# Covering the strand face of a polyketide cyclase: a minibinder worked through by substitution

## The surface the binder covers

The target is a polyketide cyclase from Novosphingobium. The binder covers a mostly greasy face built from neighbouring strands, rich in valine, with a phenylalanine and a histidine close together. To one side lies the helix near the start of the target chain, which offers a tyrosine and small side chains. Polar and charged residues dot the edges. The binder is a minibinder of 69 residues, and its third and fourth helices supply much of the contact.

All the structures and binding outcomes below are computed by a structure prediction model, not measured in a laboratory.

Target sequence: MMKAYALAMAAGLAAWGSPAMAETPAYQTIHLEQDVARPAAQVWARIGRFCDIGEWLHAPCRLVAGKDGEVGAVRDLNNGRVIEVIVGRTDLSYTYAMPDGMVEGQAFYHGNLAVVPVTKSTSRLVYSILYMDKGAGDEAGIKERREKRVQRFGEALKTMKALSEAKRDK

Starting binder sequence: MKTVDELMKEYGLDPEELQDDPEFQAEFEEYKKAIEEAGLLLNPDASWKEFLVYKLYMMELKERNRKRR

Predicted structure:
């Protein structure tokens, strides 16, 4: 099949799959958890819409394509600076990707936000992040950037906890 | 921003044809393997359609950057 789109897709995957220089880190991973004193469905209802990130990460957000919570939903963050698309979901989670080229020195960025039930009245927020840091040879910079992301998303989880535990007016 | 359906139409792609395209399916398996080997938890129902959404937006934004030159 020689459709231009099929060739472009293959070329894109090939570029992604070749980080084989031995001295360059391939991937950075982050996994963060936050306990919440509320049932999982209640937590997800409070913070799981795609643009709820505007409240808990303080990034202005607009849904600019697709249907909220579904694969293909696209959010615009920080007034056009970043685009993210949902590429997977369950009832209480979504996985999103930031296309390459939006953050310099970063590739293959994926994030997953999930709420996991713990008891009938408690749950756990889980945030997982995967990306390549292209700062070849700069091990200290790679570590510092990862630590800043850990801090930023750790604070976001605390905010999501506070929002979820806030007293309801019902 | 263009929707998945608008991008599919713009690129002339048919999901039924892609479902049966062995090159596309091989790309999907490579994507799935890379995500899992890197330790990120995949959505349990991750499918080739979800991979297509990823590829569509990767291609669309790459094309936008090319046109800006």

In the starting model, binder Tyr31 and Ile35 in helix 3 and Tyr54 in helix 4 gather around target Phe108 and His110. Binder Tyr57 covers target Val74 and Val85, and binder Met1 reaches target Val64, Ala65, Val74 and Ile83. The starting binder is the first parent sequence, and a mutant replaces it only if it is predicted to bind better.

## Helices 1, 3 and 4

Q: Binder Leu52 sits in helix 4 and has no steady contact with the target. What happens in the L52K mutant?

A: The substitution is predicted to diminish binding severely, so the parent sequence stays. The model no longer places the binder reliably, leaving no new contacts to read. Lost target contacts cannot explain this; perhaps Leu52 supports the binder's own fold, where a charged lysine would fit poorly.

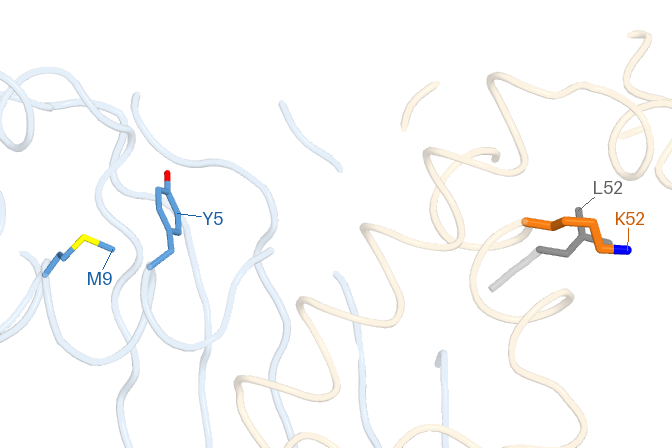
Close-up of L52K near target Tyr5 and Met9, with the old side chain in gray, the new one in orange and the target's residues in blue. The close-ups each come from a single predicted structure, whose polar contacts are dashed; some don't hold up in repeat predictions, and the text doesn't count them.

Q: Binder Tyr11, in helix 1, rests against target Tyr5. What if it shrinks to serine, as Y11S?

A: Predicted binding is essentially unchanged, and the parent sequence is kept. Ser11 is too short to keep a steady contact with the target. The tyrosine ring therefore seems to add little here, despite touching Tyr5.

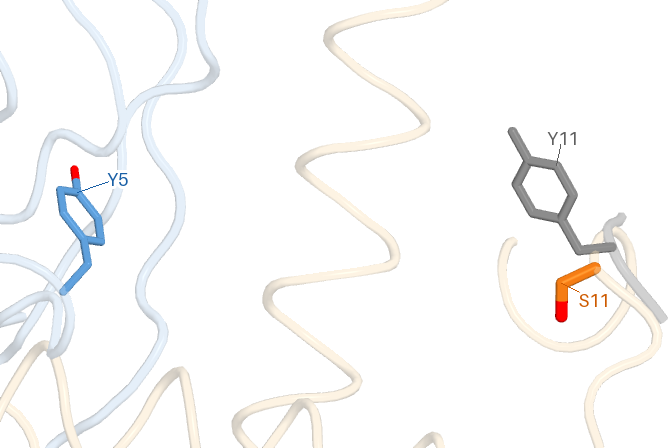
Close-up of Y11S with target Tyr5.

Q: Binder Tyr31 touches target Phe108 and His110 and hydrogen-bonds to His110. Binder Tyr54 lies against target Val87, Ala97, Phe108 and His110. How does the double mutant Y31F/Y54L fare?

A: It comes out far behind in the prediction, and the parent sequence is retained. The binder has no dependable placement, so neither new side chain can be assigned contacts. The pair removes two hydroxyls and one aromatic ring from the same neighbourhood, but the result cannot be divided between the two substitutions.

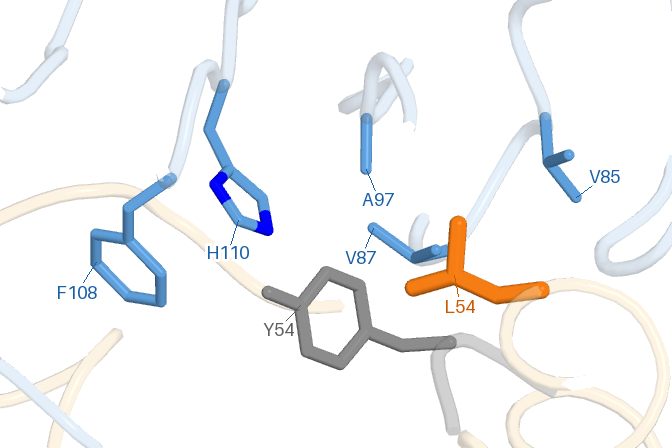
Close-up of Y54L with target Val85, Val87, Ala97, Phe108 and His110.

Q: Binder Phe24, in helix 3, has no steady target contact, while Tyr54 has the contacts just described. What does F24P/Y54F do?

A: The mutant is expected to be a much weaker binder, and the parent sequence is unchanged. Again the model settles on no trustworthy arrangement. Proline is a poor fit within a helix, which may matter here, but the loss of the Tyr54 hydroxyl came with it and neither was tested alone.

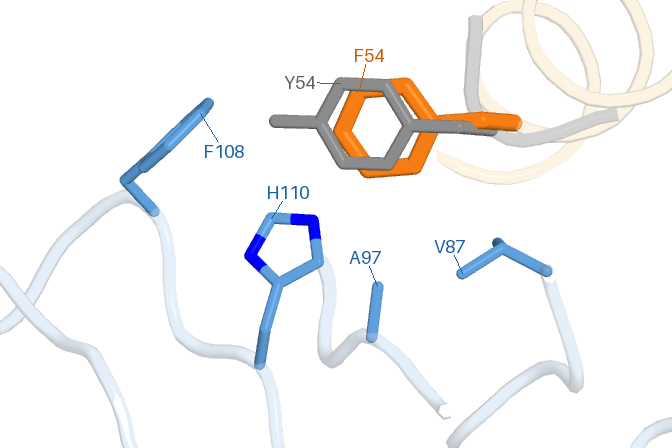
Close-up of Y54F with target Val87, Ala97, Phe108 and His110.

## The Pro99 edge, Tyr5 and the strand face

Q: Binder Met58, in helix 4, touches target Pro99 and Asp100. What does M58Q bring?

A: The substitution is predicted to boost binding strongly, and this mutant becomes the new parent sequence. Gln58 keeps Pro99 but not Asp100. The binder also shifts: its Leu13 gains target Ala4, and its Leu18 and Phe24 gain target Tyr5, while Tyr54 gives up Val87 and Met59 gives up Tyr5. A polar side chain may simply suit this edge better than a greasy one.

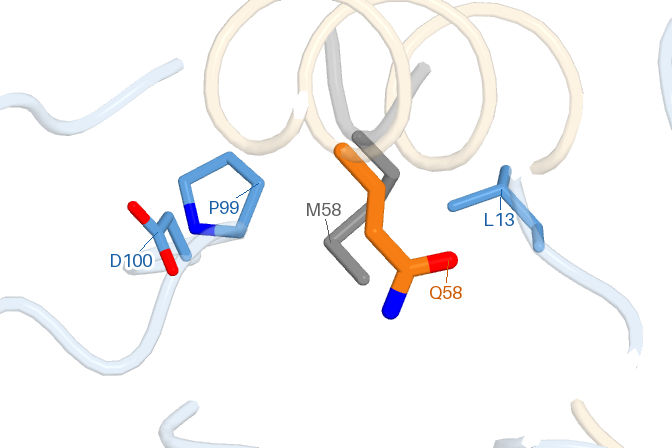
Close-up of M58Q with target Leu13, Pro99 and Asp100.

Q: Binder Glu23, in helix 3, only grazes target Tyr5. What if it becomes threonine, as E23T?

A: The modelled interface neither improves nor deteriorates to any real degree, so the parent sequence stands. Thr23 makes a fuller contact with Tyr5, and binder Gln58 now also meets target Trp16. These additions bring no clear predicted gain, which suggests that the negative charge at position 23 is not essential.

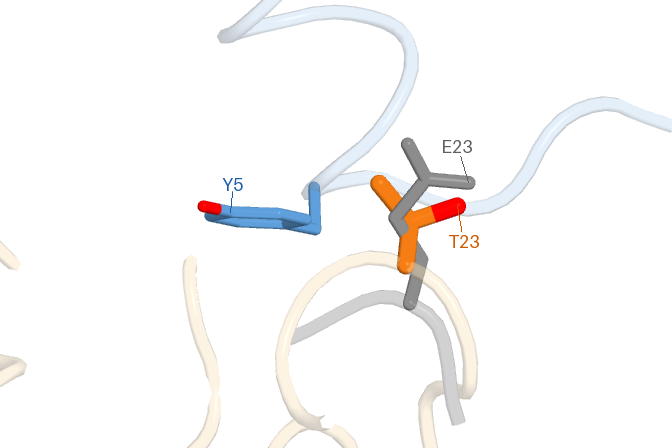
Close-up of E23T with target Tyr5.

Q: Binder Ile35, in helix 3, lies on target Phe108 and His110. What does the larger, aromatic side chain of I35F do?

A: It comes out ahead in the prediction, and the mutant is taken forward as the parent sequence. Phe35 keeps both contacts and adds target Leu130. Nearby, binder Leu40 trades Leu130 for target Thr29. The bigger side chain probably covers more of this greasy surface.

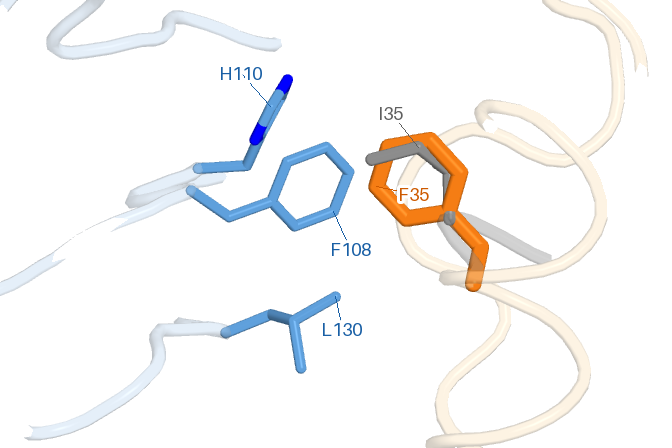
Close-up of I35F with target Phe108, His110 and Leu130.

## The loop after helix 3 and the strand edge

Q: Binder Leu42, in the loop between helices 3 and 4, touches target His110, Asn112 and Ser128. What follows from L42E?

A: The substitution is expected to reduce affinity greatly, and the parent sequence remains. Glu42 has no steady target contact, and the binder moves. Binder Glu50 picks up target Gly88 and Val53 picks up Val87, but Leu13, Leu18 and Asp21 all lose target Tyr5. A charged side chain is probably a poor replacement for a greasy one at this spot.

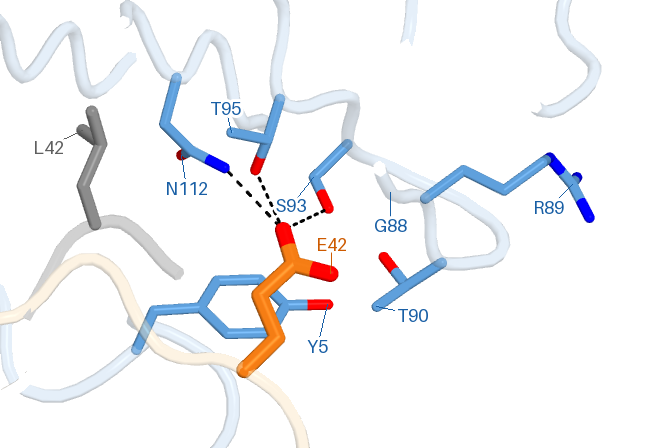
Close-up of L42E, with the old binder laid onto the new pose and target Tyr5, Gly88, Arg89, Thr90, Ser93, Thr95 and Asn112 drawn.

Q: Binder Phe35 covers target Phe108, His110 and Leu130, and binder Glu50, in helix 4, touches target Val71 and Val87. What does the double mutant F35M/E50D do?

A: The modelled interface improves, and the double mutant becomes the parent sequence. Met35 keeps Phe108 and His110 but drops Leu130; Asp50 keeps only Val87. Binder Leu40 exchanges Thr29 for target His110 and Asn112, and its backbone hydrogen-bonds to target Thr95. That rearrangement may help, but the gain belongs to the pair and cannot be credited to either substitution.

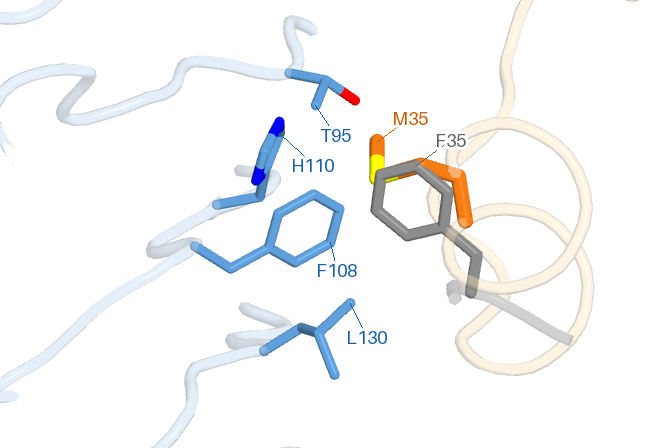
Close-up of F35M with target Thr95, Phe108, His110 and Leu130.

Q: Binder Met35 now touches target Phe108 and His110. How does a negative charge at the same place, M35E, compare?

A: Predicted affinity is about level with the parent sequence, which is kept. Glu35 leaves both residues and makes only a slight contact with target Leu130. The binder shifts, and contacts are exchanged: Ala38 gains target Tyr27, Leu40 gains Thr29, and the backbone of Leu42 hydrogen-bonds to Thr95, while Tyr11, Leu13 and Asp21 lose touches on target Ala8, Ala4 and Tyr5. These gains may offset the losses, so a greasy side chain at position 35 does not look strictly necessary.

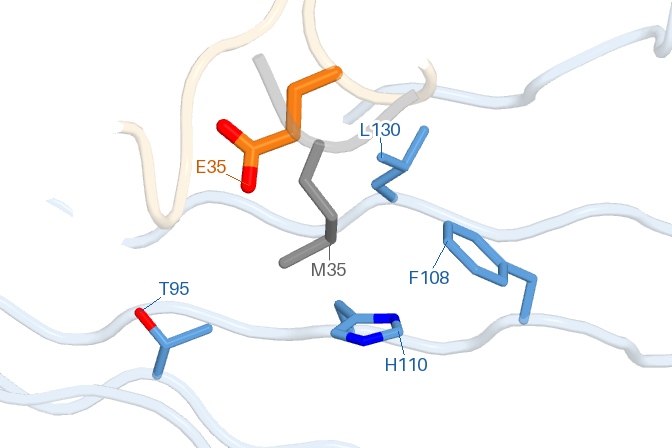
Close-up of M35E with target Thr95, Phe108, His110 and Leu130.

## Tyr5, the valine patch and the Val87 strand

Q: Binder Glu23 now rests against target Tyr5. What does histidine do there, as E23H?

A: The mutant is predicted to bind about as well as the parent sequence, which carries on. His23 holds the same contact with Tyr5. As with threonine, the change of side chain and charge seems to matter little.

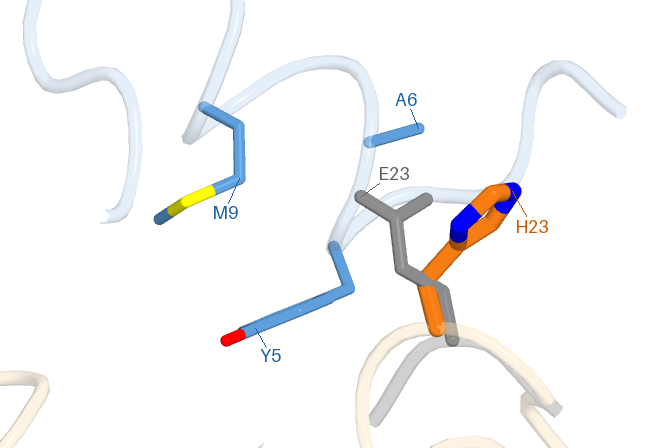
Close-up of E23H with target Tyr5, Ala6 and Met9.

Q: Binder Tyr57, in helix 4, covers target Val74, Val85 and Pro99. What if only its hydroxyl goes, as Y57F?

A: The substitution is predicted to diminish binding, and the parent sequence is not replaced. Phe57 touches the same three residues. Elsewhere, binder Tyr11 loses target Ala8, Leu42 loses Thr90, and the backbone of Leu40 loses its hydrogen bond to Thr95. The missing hydroxyl may matter, though no hydrogen bond from Tyr57 to the target is seen, so the cause stays open.

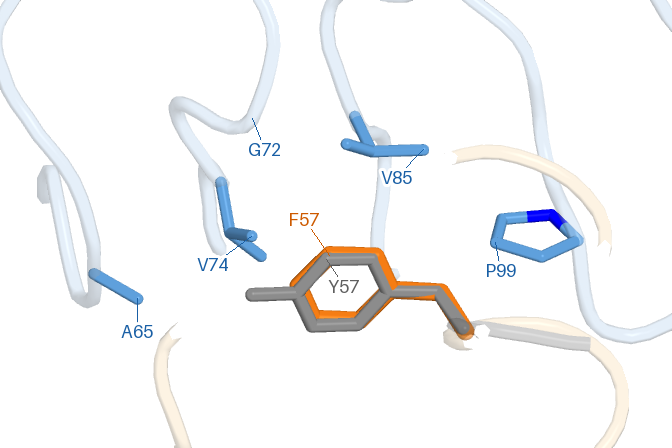
Close-up of Y57F with target Ala65, Gly72, Val74, Val85 and Pro99.

Q: Binder Asp50 sits against target Val87. What if its charge is reversed, as D50R?

A: This mutant is expected to be a far weaker binder, so the parent sequence holds. Yet Arg50 keeps Val87, adds Gly88, and hydrogen-bonds through its side chain to the backbone of Val87. The local contacts do not account for the drop. One possibility is that a positive charge is unwelcome close to target Arg89.

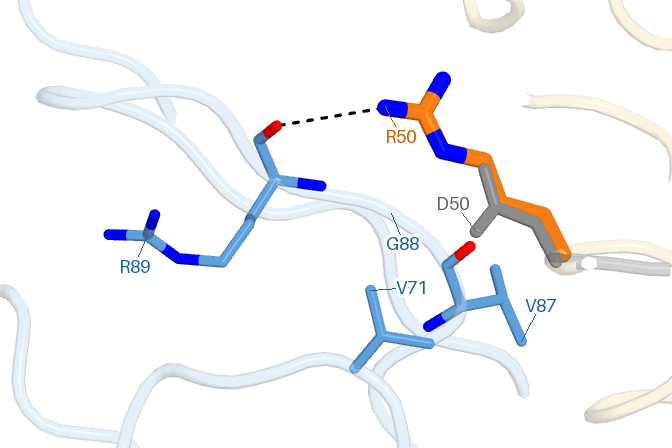
Close-up of D50R with target Val71, Val87, Gly88 and Arg89.

## Around Trp16, the valine patch and His110

Q: Binder Asp21, in a loop, touches target Tyr5, and binder Lys55, in helix 4, has only faint contact with target Tyr5 and Trp16. What does D21T/K55W do?

A: The modelled interface deteriorates badly, and the parent sequence stays in place. Neither Thr21 nor Trp55 makes a steady target contact. The binder shifts, and Tyr11, Leu13 and Leu18 lose touches on target Ala8, Ala4 and Tyr5, even as Gln58 gains hydrogen bonds to Asp100. The bulky tryptophan may be hard to accommodate, but the two substitutions were not separated.

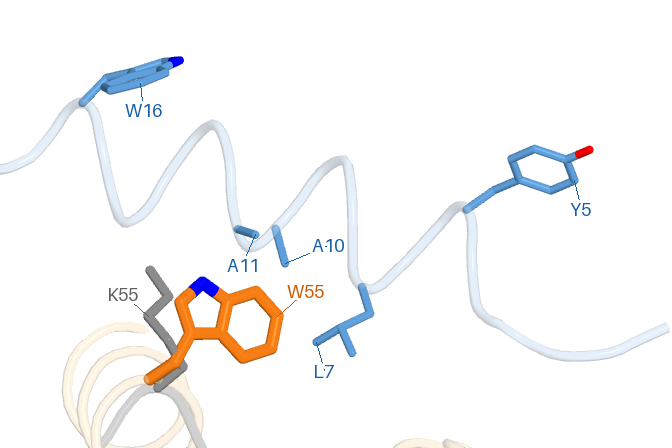
Close-up of K55W with target Tyr5, Leu7, Ala10, Ala11 and Trp16.

Q: Binder Tyr57 covers target Val74, Val85 and Pro99. What does a charged side chain do in its place, as Y57E?

A: It falls far behind in the prediction, and the parent sequence is retained. Glu57 has no steady target contact, and the whole binder takes up a different pose. A negative charge is likely a bad match for this greasy patch.

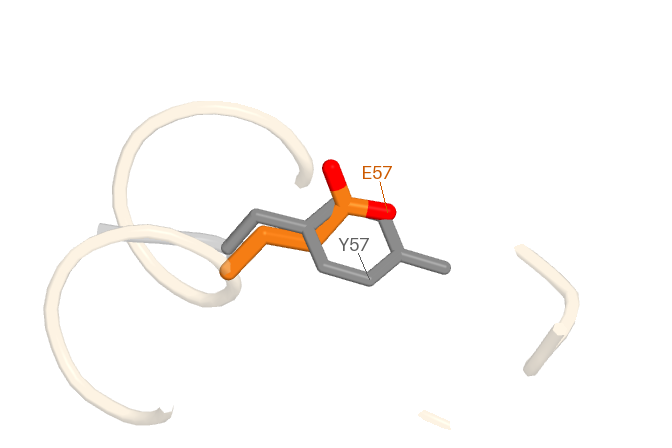
Close-up of Y57E, with the old binder laid onto the new pose and no target residue close enough to be drawn.

Q: Binder Tyr31 touches target Phe108 and His110 and hydrogen-bonds to His110. What if it becomes histidine, as Y31H?

A: The substitution is predicted to cut affinity heavily, and the parent sequence is unchanged. His31 keeps Phe108 but loses both the touch and the hydrogen bond to His110. Binder Leu40 also loses His110, Asn112 and its backbone hydrogen bond to Thr95, though Met35, Ala38 and Leu42 each gain a contact. The smaller ring probably cannot do both of tyrosine's jobs.

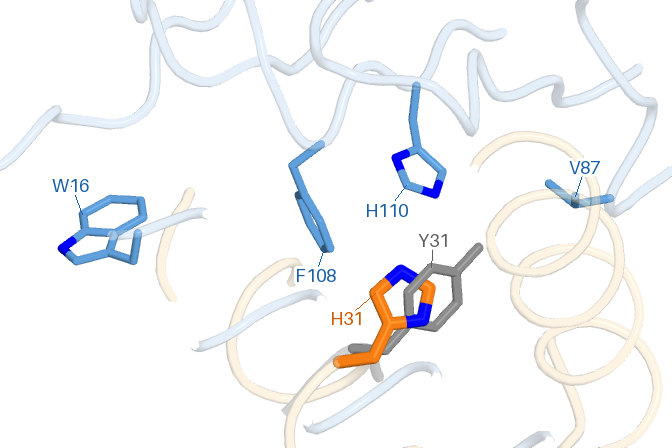
Close-up of Y31H with target Trp16, Val87, Phe108 and His110.

## The finished complex

The best design overall is the F35M/E50D mutant, which also carries M58Q. It differs from the starting binder at three positions, now Met35, Asp50 and Gln58, and is predicted to bind far better.

Final binder sequence: MKTVDELMKEYGLDPEELQDDPEFQAEFEEYKKAMEEAGLLLNPDASWKDFLVYKLYQMELKERNRKRR

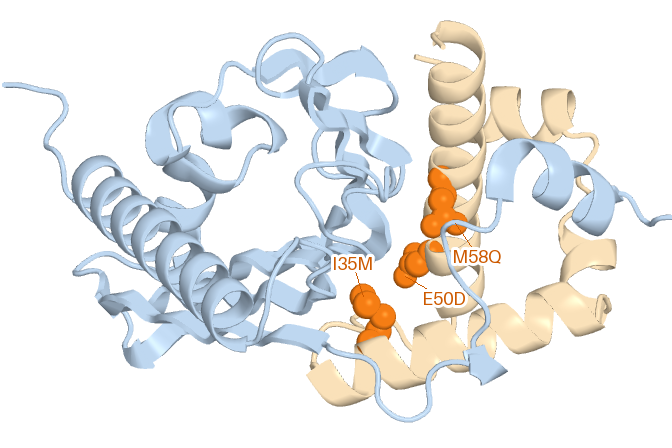
The whole final complex, with the target in pale blue, the binder in pale orange and the side chains that differ from the start as orange spheres.

## What this target wants from a binder

The predictions favor tyrosine at binder position 31, where it can touch Phe108 and hydrogen-bond to His110; histidine is a poor substitute. They also favor tyrosine at 57 over the valine patch: phenylalanine costs something there, and glutamate much more. Tyr54 is best left alone, though both of its replacements were tested alongside another change.

At the edges, the predictions favor glutamine over methionine at 58, beside Pro99. Position 50 works with either acidic residue but not with arginine. Position 42 calls for a greasy side chain rather than a negative charge, and Leu52 is worth keeping although it does not touch the target.

Other positions are more forgiving. Position 35 takes phenylalanine in preference to isoleucine, and methionine and glutamate come out level; methionine's own share in the last gain is unknown. Positions 11 and 23, near Tyr5, tolerate change. Positions 21 and 55 remain unresolved, since they were changed only together.

The broad advice is to cover the strand face with greasy and aromatic side chains, keep tyrosine where its hydroxyl may count, and avoid placing charge over the valines. A new contact alone is no guarantee of stronger predicted binding.